# Fitting a nanobody to a cryptophyte bromodomain protein

Our target is a bromodomain-containing protein from Cryptophyceae, possibly just one domain of it. The site combines aromatic and aliphatic side chains on its helices with neighbouring loops that offer backbone hydrogen bonds and charged groups.

Here is the target: MSGQKSEWVKKCIGILKVLKNHKHGWVFSEPVDPVKLNIPDYLEIIKKPMDLGTVRTHLDNGTITNPEEFKTNVVLTFDNAMRYNPSNHDVHIMAKTLKEVRTRLVAKLPPVTITIP

And here is our starting binder, a nanobody: QVQLVESGGGLVQAGDSLRLSCAASGRSFSGYNMGWFRQAPGKERERVASILARSGSTDYADSVKGRFTISRDNAKRTLYLQMNTLKPEDTAVYYCAALTPYTEGYWGQGTQVTVSS

Predicted starting complex, target first:
């Protein structure tokens, strides 16, 4: 149950590693802390916070159950940053770049094949 | 609203150690992911080391792993880079950065490190 990972999960973990190791990717590695950053409007604007560390945790604990959910949560991470930040801010530009990198990487995920007993 | 000032650069011999400091002014220092970057002539700026705001987790470029150590002191609002066993290929301008997914990124002006053989 807990000791074996499916092939698509292993590929998703590899994709996360590439994204985090990208020169801008480390910025997106853990959840927003609006209190420490003094941005009290963040949760009014961003309805579903997400980050690459939480994606990894959800892969490991089974909360993300298929490649489409993985793709959605990675895109959400970068879309949140682009939504909250003006287009001329460094972090908006970094998120846009990483979204493009993500697009190329997820195209390599195999189709999900489900055999129902 | 964060100003960053690097210090501690200079000319040293191969094998020497050097400690860089980055003094931050402004509130919310503890809420920023921090990093050290470097840029050698004719090369793109690369991440050398990073430390995450929430977890304190550190990461390093492969080229410096085991030789460089990033640390931060939130009470002193200071980021450090301890550089041991310096090599000529470590020669670069070193930059301190404060980055989050939700604000304009902040960068210092840089400090030159030159390592002679």
């Amino acid at each position: 149950m807990s000791g074996q990972k499916s092939e698509w999960v292993k590929k998703c973990i590899g994709i996360l590693k590439v994204l985090k190791n990208h020169k801008h990717g480390w910025v997106f590695s853990e959840p927003v802390d609006p209190v420490k950053l003094n941005i009290p409007d963040y949760l009014e604007i961003i309805k579903k916070p997400m980050d690459l560390g939480t994606v990894r945790t959800h892969l490991d604990n089974g909360t993300i159950t298929n490649p489409e959910e993985f793709k959605t949560n990675v895109v959400l991470t970068f879309d949140n940053a682009m939504r909250y930040n003006p287009s001329n801010h460094d972090v908006h530009i970094m998120a846009k770049t990483l979204k493009e990198v993500r697009t190329r990487l997820v195209a390599k995920l195999p189709p999900v094949t489900i055999t129902i007993p | 609203q964060v100003q960053l000032v690097e210090s501690g650069g200079g000319l040293v011999q191969a094998g020497d150690s050097l400690r860089l400091s980055c003094a931050a002014s402004g509130r919310s220092f503890s809420g920023y992911n921090m990093g050290w970057f470097r840029q050698a002539p004719g090369k793109e700026r690369e991440r050398v080391a990073s430390i995450l705001a929430r977890s304190g987790s550190t990461d390093y470029a492969d080229s410096v792993k085991g030789r460089f150590t990033i640390s931060r002191d939130n009470a002193k609002r200071t980021l450090y880079l301890q550089m041991n066993t310096l090599k000529p290929e470590d020669t670069a301008v070193y930059y301190c950065a404060a980055l989050t997914p939700y604000t304009e990124g902040y960068w210092g002006q840089g400090t030159q490190v030159t390592v002679s053989s």

We number each chain sequentially, without an antibody scheme. Every structure and every change in binding comes from computation, not measurement.

At the outset, the binder's CDR1 lies against target Leu37, CDR2 meets target Glu30, and CDR3 reaches between target Val27 and Tyr84. Framework and loop residues together surround target Trp26. Each candidate is made from the best design so far, the template, and compared with it.

## Gly105 to Lys

We begin in CDR3, putting lysine in place of Gly105, which has no lasting contact with the target. The candidate ranks worse and is set aside. It cannot be placed reliably, so we can only suspect that a long, charged side chain fits poorly here.

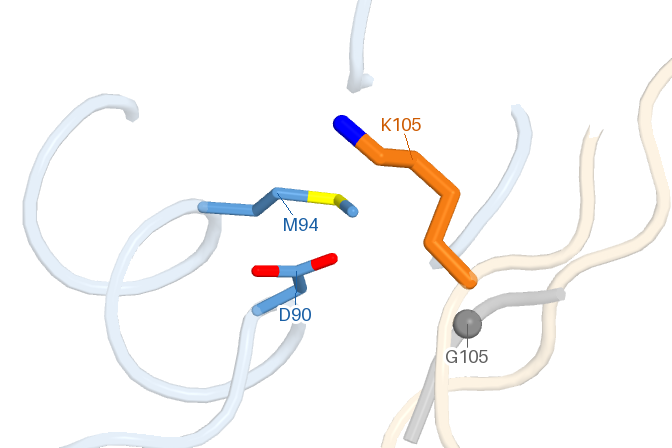
Gly105 to Lys near target Asp90 and Met94, with the old side chain gray, the new one orange and target residues blue. Each close-up shows one of several predicted models, with close polar atoms joined by dashes; only those that persist from model to model count as bonds in the text.

## Leu52 to Glu

Leu52 in CDR2, which rests against target Ser29 and Glu30, becomes glutamate. Predicted affinity decreases sharply, and leucine stays. No dependable pose emerges, but losing hydrophobic packing while bringing an acid beside target Glu30 is plausibly costly.

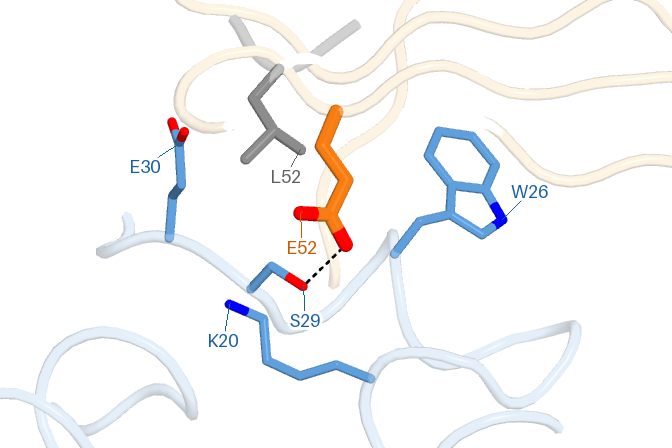
Leu52 to Glu, with target Trp26, Ser29 and Glu30.

## Arg54 to Thr

Threonine now replaces Arg54 in CDR2, which lies against target Glu30 and Pro31 and hydrogen-bonds to Glu30 and the Val32 backbone. The ranking is essentially unchanged, so the template stands. Threonine keeps only the bond from its own backbone to target Glu30, suggesting that the arginine side chain adds little.

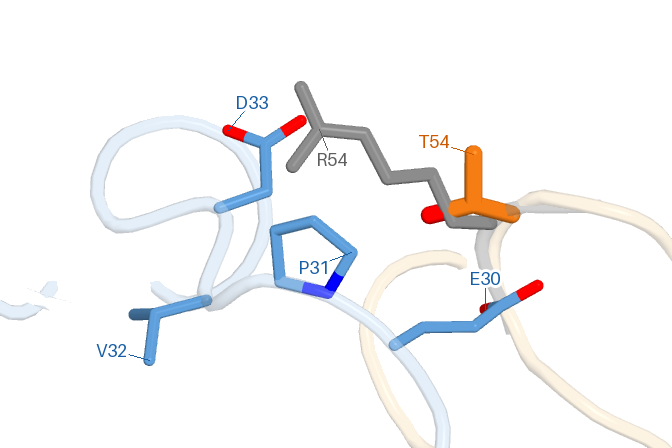
Arg54 to Thr, with target Glu30, Pro31 and Val32.

## Gly31 to Ala

In CDR1, Gly31 just grazes target Lys36 and Leu37, and alanine adds a methyl group. Predicted affinity holds steady, and we keep glycine. Alanine packs against both residues, but binder Ala53 and Arg54 lose hydrogen bonds to target Glu30 and Val32, respectively, perhaps cancelling the gain.

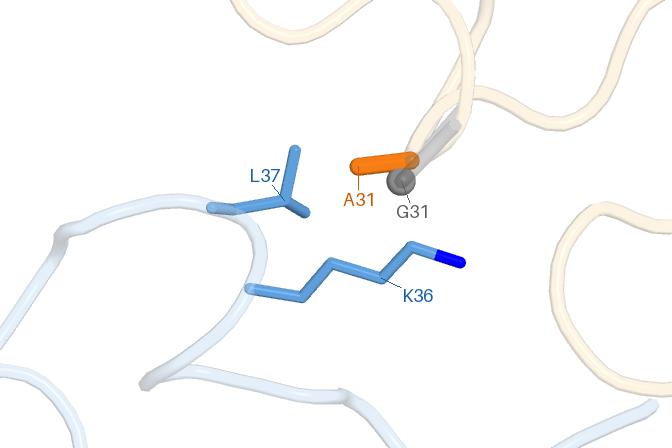
Gly31 to Ala beside target Lys36 and Leu37.

## Leu52 to Tyr

Back at binder Leu52, against target Ser29 and Glu30, the replacement is tyrosine. This is predicted to weaken binding greatly and is dropped. There is no trustworthy pose to inspect. Since an acid and an aromatic ring both fare badly, leucine's nonpolar shape probably matters.

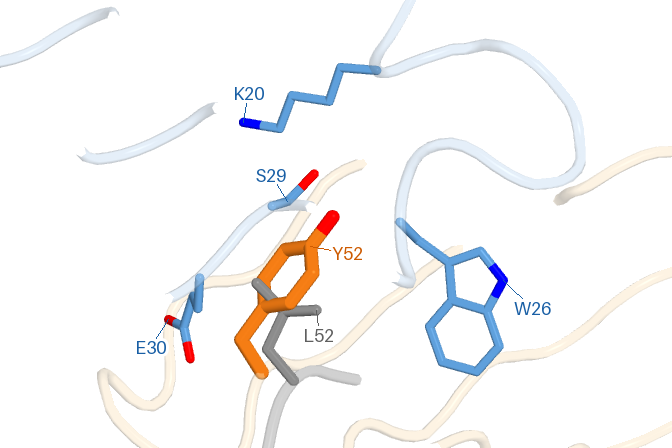
Leu52 to Tyr, with target Trp26, Ser29 and Glu30.

## Pro101 to Gly

Pro101 in CDR3 sits on target Val27 and Phe28, with its backbone hydrogen-bonded to target Asn85. With glycine here, the candidate ranks about the same, and proline remains. Glycine instead bonds backbone to backbone with target Val27, while binder Asn33 shifts its hydrogen bond from target Val27 to Trp26. That rearrangement may offset the lost packing.

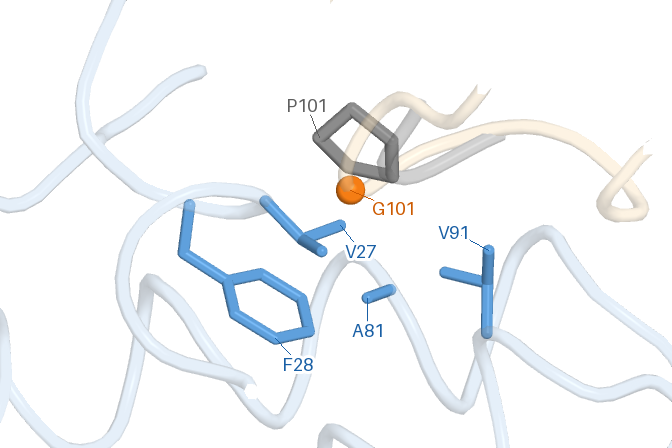
Pro101 to Gly, with target Val27, Phe28, Ala81 and Val91.

## Ser28 to Gly

Next, glycine replaces Ser28 in CDR1, which touches target Leu37 and hydrogen-bonds to the backbone of target Lys36. Expected affinity stays level, leaving the template as it is. Glycine only brushes those residues, while binder Trp107 gains a hydrogen bond to target Asp90. Serine's contacts may be minor, or compensated.

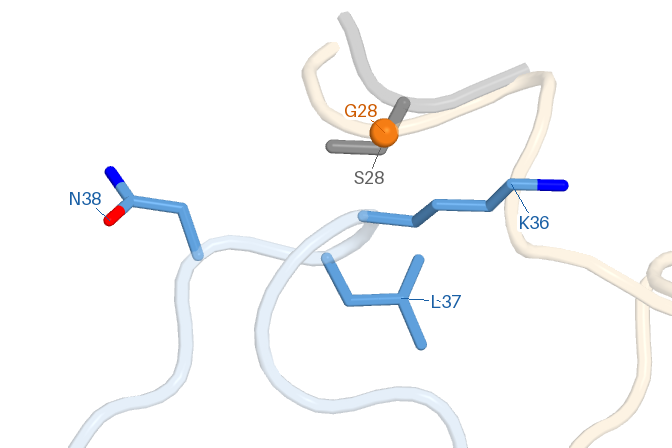
Ser28 to Gly near target Lys36, Leu37 and Asn38.

## Pro101 to Phe

What about phenylalanine for binder Pro101, among target Val27, Phe28 and Asn85? The candidate ranks far worse and is discarded. Its placement is uncertain, but the large ring likely needs more room than this recess offers.

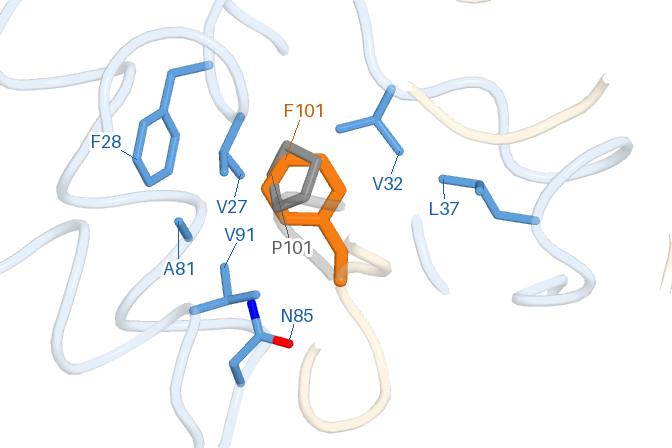
Pro101 to Phe amid target Val27, Phe28, Val32 and Asn85.

## Gly105 to Ala

Binder Gly105, still without a steady partner, now becomes alanine. The modelled interface improves, and this is our new template. Alanine rests against target Asp90, although binder Leu52 loses its contact with target Ser29. A methyl group seems to fill a small gap where lysine may be too long.

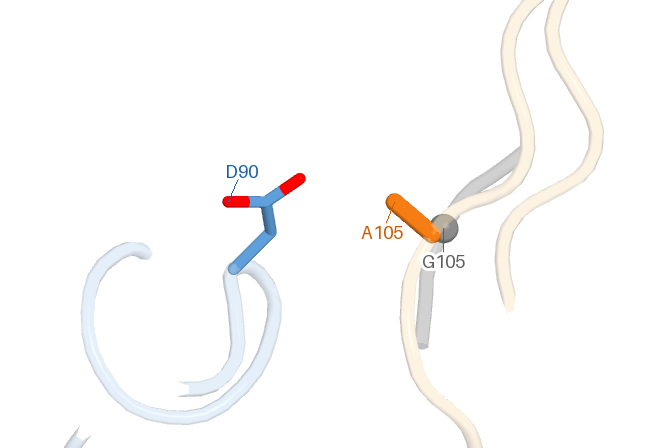
Gly105 to Ala beside target Asp90.

## Thr103 to Gln

In this template, Thr103 of CDR3 only skims target Asn85 and Val91. Replacing it with glutamine is expected to reduce affinity substantially, so threonine stays. Without a reliable pose, contacts offer no explanation; perhaps the short, branched threonine helps shape the loop.

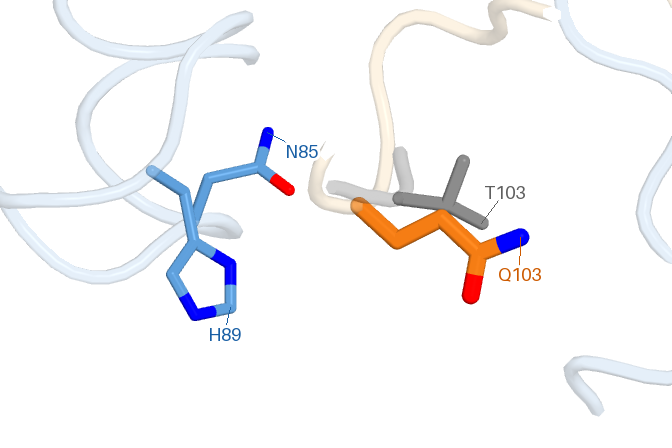
Thr103 to Gln near target Asn85 and His89.

## Asn33 to Arg

Arginine takes the place of Asn33 in CDR1, which lies against target Trp26 and hydrogen-bonds to the backbone of target Val27. Predicted affinity decreases steeply, and we retain asparagine. No convincing pose is found. Arginine is probably too long to reproduce such a close polar fit.

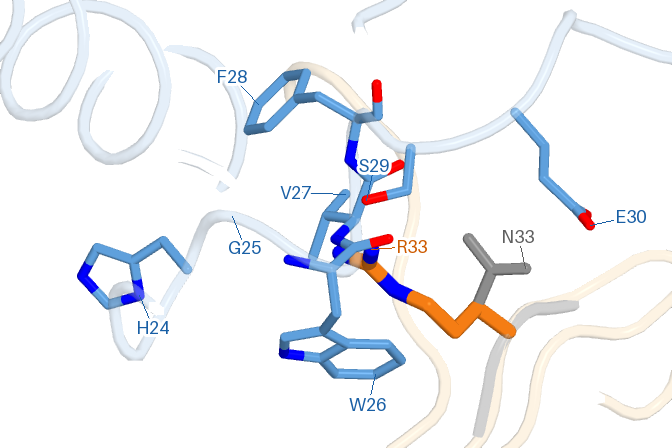
Asn33 to Arg, laid onto the earlier design's pose, with target Trp26, Val27 and their neighbours.

## Pro101 to Ala

Binder Pro101, now touching target Phe28 and still bonded to Asn85, becomes alanine. The modelled interface deteriorates, so proline stays. Alanine preserves those contacts, but binder Asn33 loses its hydrogen bond to target Val27. Glycine loses that bond too, yet comes with a substitute, which may explain the difference, though the templates also differ.

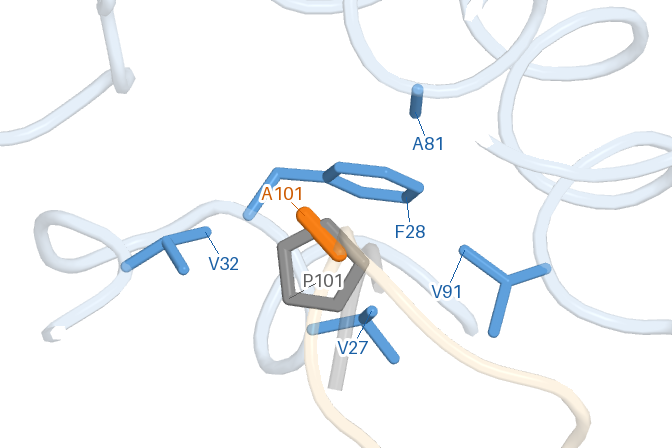
Pro101 to Ala, with target Val27, Phe28 and Val32.

## Thr100 to Ser

Thr100 in CDR3 leans on target Leu37, and serine removes its methyl group. This is predicted to strengthen binding, and we carry it forward alongside Ala105. Serine still meets target Leu37, while binder Leu52 loses contact with target Trp26. The contacts do not explain the gain; the loop may simply settle more easily.

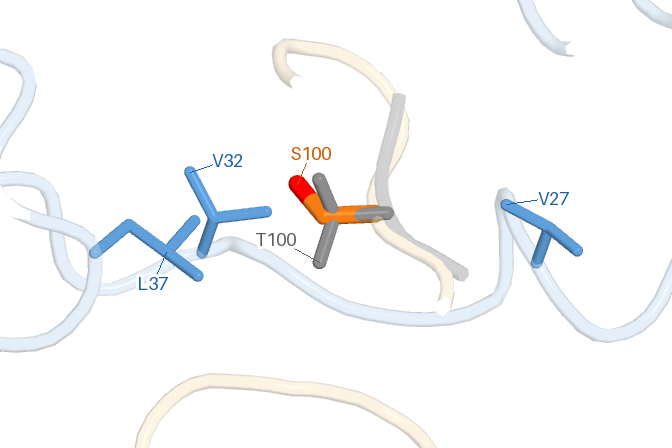
Thr100 to Ser, with target Val27, Val32 and Leu37.

## Glu104 to Pro

Further along CDR3, proline replaces Glu104, which rests against target His89. Predicted affinity increases, and Pro104 joins the template. Proline only grazes target His89 and Val91. Binder Leu52 regains target Trp26, but binder Leu99 leaves target Met94, and hydrogen bonds from binder Ala53 and Tyr102 to target Glu30 and Tyr42 disappear. Given those losses, the benefit may come from stiffening the loop or removing a negative charge near target Asp90.

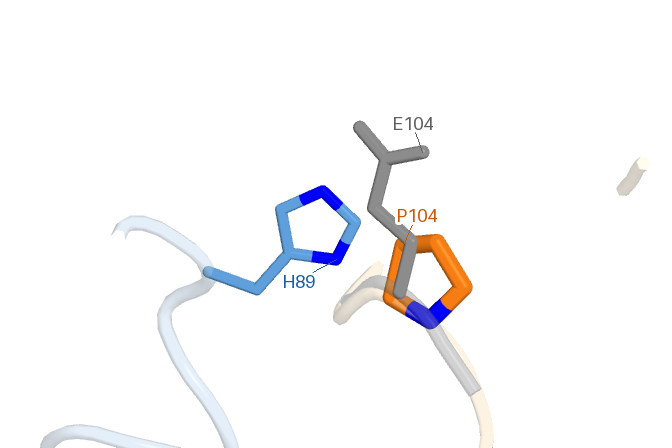
Glu104 to Pro beside target His89.

## Thr103 to Gln, beside Pro104

With its loop altered, binder Thr103 now lies against target Leu37, and glutamine is tried here again. The candidate ranks far worse and is not kept. Glutamine hydrogen-bonds to that leucine's backbone in place of the packing. Both attempts suggest that threonine's compact shape suits this loop.

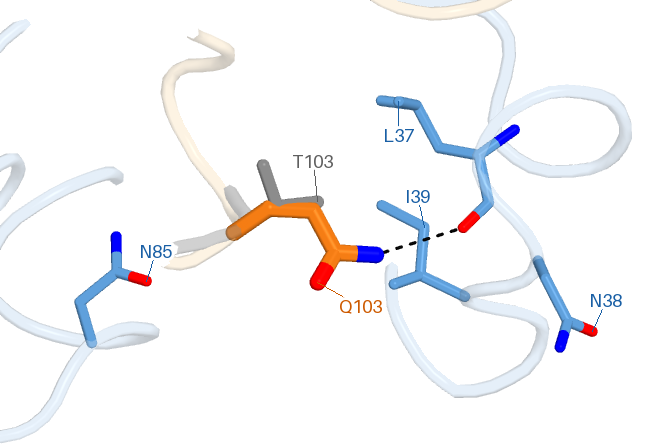
Thr103 to Gln, with target Leu37, Asn38, Ile39 and Asn85.

## Leu99 to Phe

Leu99 in CDR3, which covers target Trp26 and Val27, becomes phenylalanine. Predicted affinity is much the same, so leucine remains. The ring keeps those contacts and reaches target Met94. Binder Arg54 gains packing with target Pro31, and the backbones of binder Ala53 and Ala105 bond to target Glu30 and Asp90. Accommodating the ring may cost as much as these additions return.

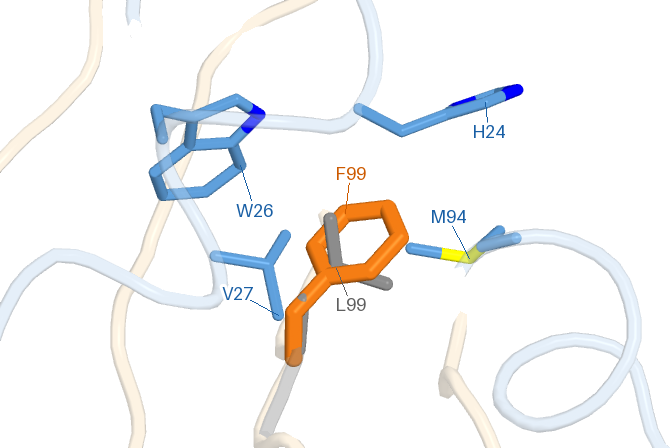
Leu99 to Phe, with target His24, Trp26, Val27 and Met94.

## Ile51 to Trp

Tryptophan replaces Ile51 in CDR2, which scarcely reaches target Trp26. This is expected to reduce affinity, and the template stands. The new ring is just as marginal a contact, and binder Arg54 gains packing with target Pro31. Neither explains the loss; the bulk may disturb the nanobody's own packing.

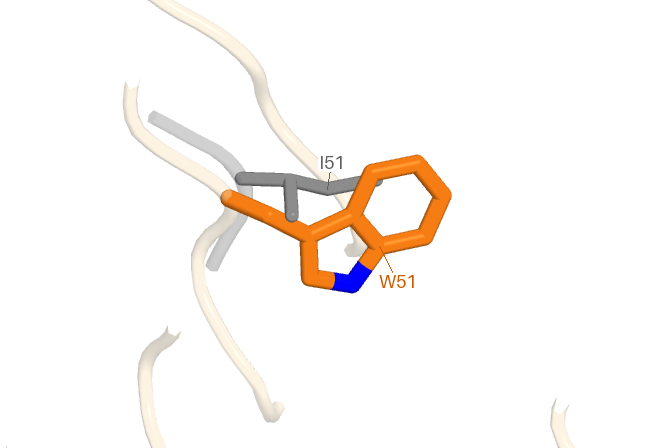
Ile51 to Trp, with no target residue close enough to be drawn.

## Gly31 to Asp

Binder Gly31, in glancing contact with target Lys36 and Leu37, becomes aspartate. The modelled interface deteriorates severely, and glycine stays. Aspartate presses against both residues, while binder Ser100 loses target Leu37, though binder Leu99 and Tyr102 recover their links to target Met94 and Tyr42. Since alanine is tolerated in the starting design, the likely cost is a larger, charged group crowding a nonpolar patch.

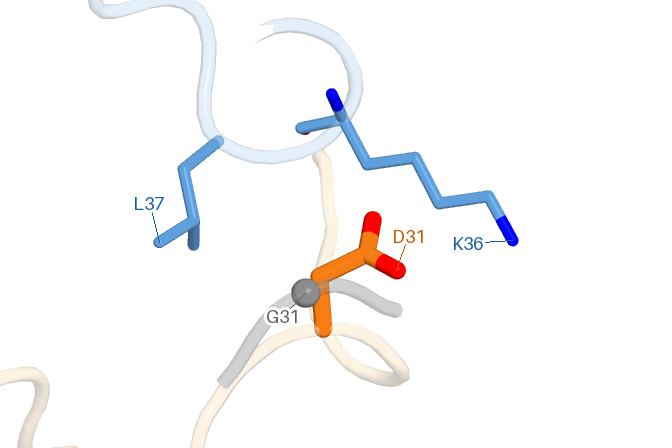
Gly31 to Asp beside target Lys36 and Leu37.

## What this target wants

The best design combines Gly105 to Ala, Thr100 to Ser and Glu104 to Pro, all in CDR3. It ranks far better than the start, and its interface is predicted with confidence.

Its sequence is: QVQLVESGGGLVQAGDSLRLSCAASGRSFSGYNMGWFRQAPGKERERVASILARSGSTDYADSVKGRFTISRDNAKRTLYLQMNTLKPEDTAVYYCAALSPYTPAYWGQGTQVTVSS

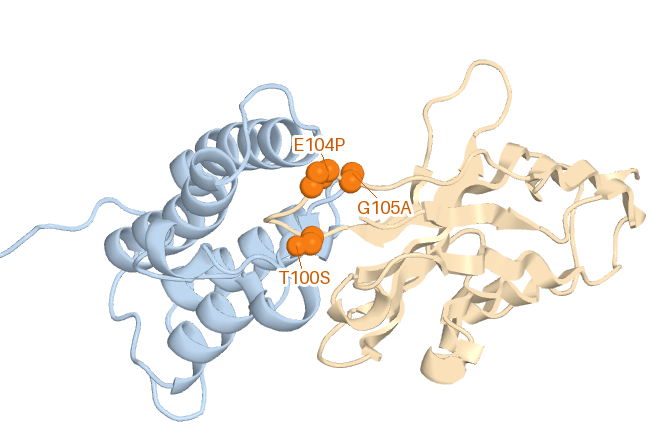
The whole final complex, with the target pale blue, the binder pale orange and side chains that differ from the start as orange spheres.

So what do the predictions favor? They favor enclosing target Trp26 with binder Asn33, Phe37, Arg47, Ser50, Leu52 and Leu99. Here position 33 suits a short polar side chain, 52 a medium aliphatic one, and 99 either leucine or phenylalanine. Target Glu30 takes hydrogen bonds from the CDR2 backbone and binder Ser55, while target Lys23 pairs with binder Glu44.

In CDR3, Pro101 and the aromatic Tyr102 fill the recess lined by target Phe28, Val32, Tyr42 and Tyr84, while binder Ser100 and Thr103 join Tyr32 of CDR1 against target Leu37. The preference around that aromatic tip is for compact residues: serine at 100, threonine at 103, proline at 104 and alanine at 105.

The predictions argue against bulky rings at binder positions 51, 52 and 101, long side chains at 33, 103 and 105, and acids at 31 and 52. They favor small adjustments to CDR3 over simply adding contacts.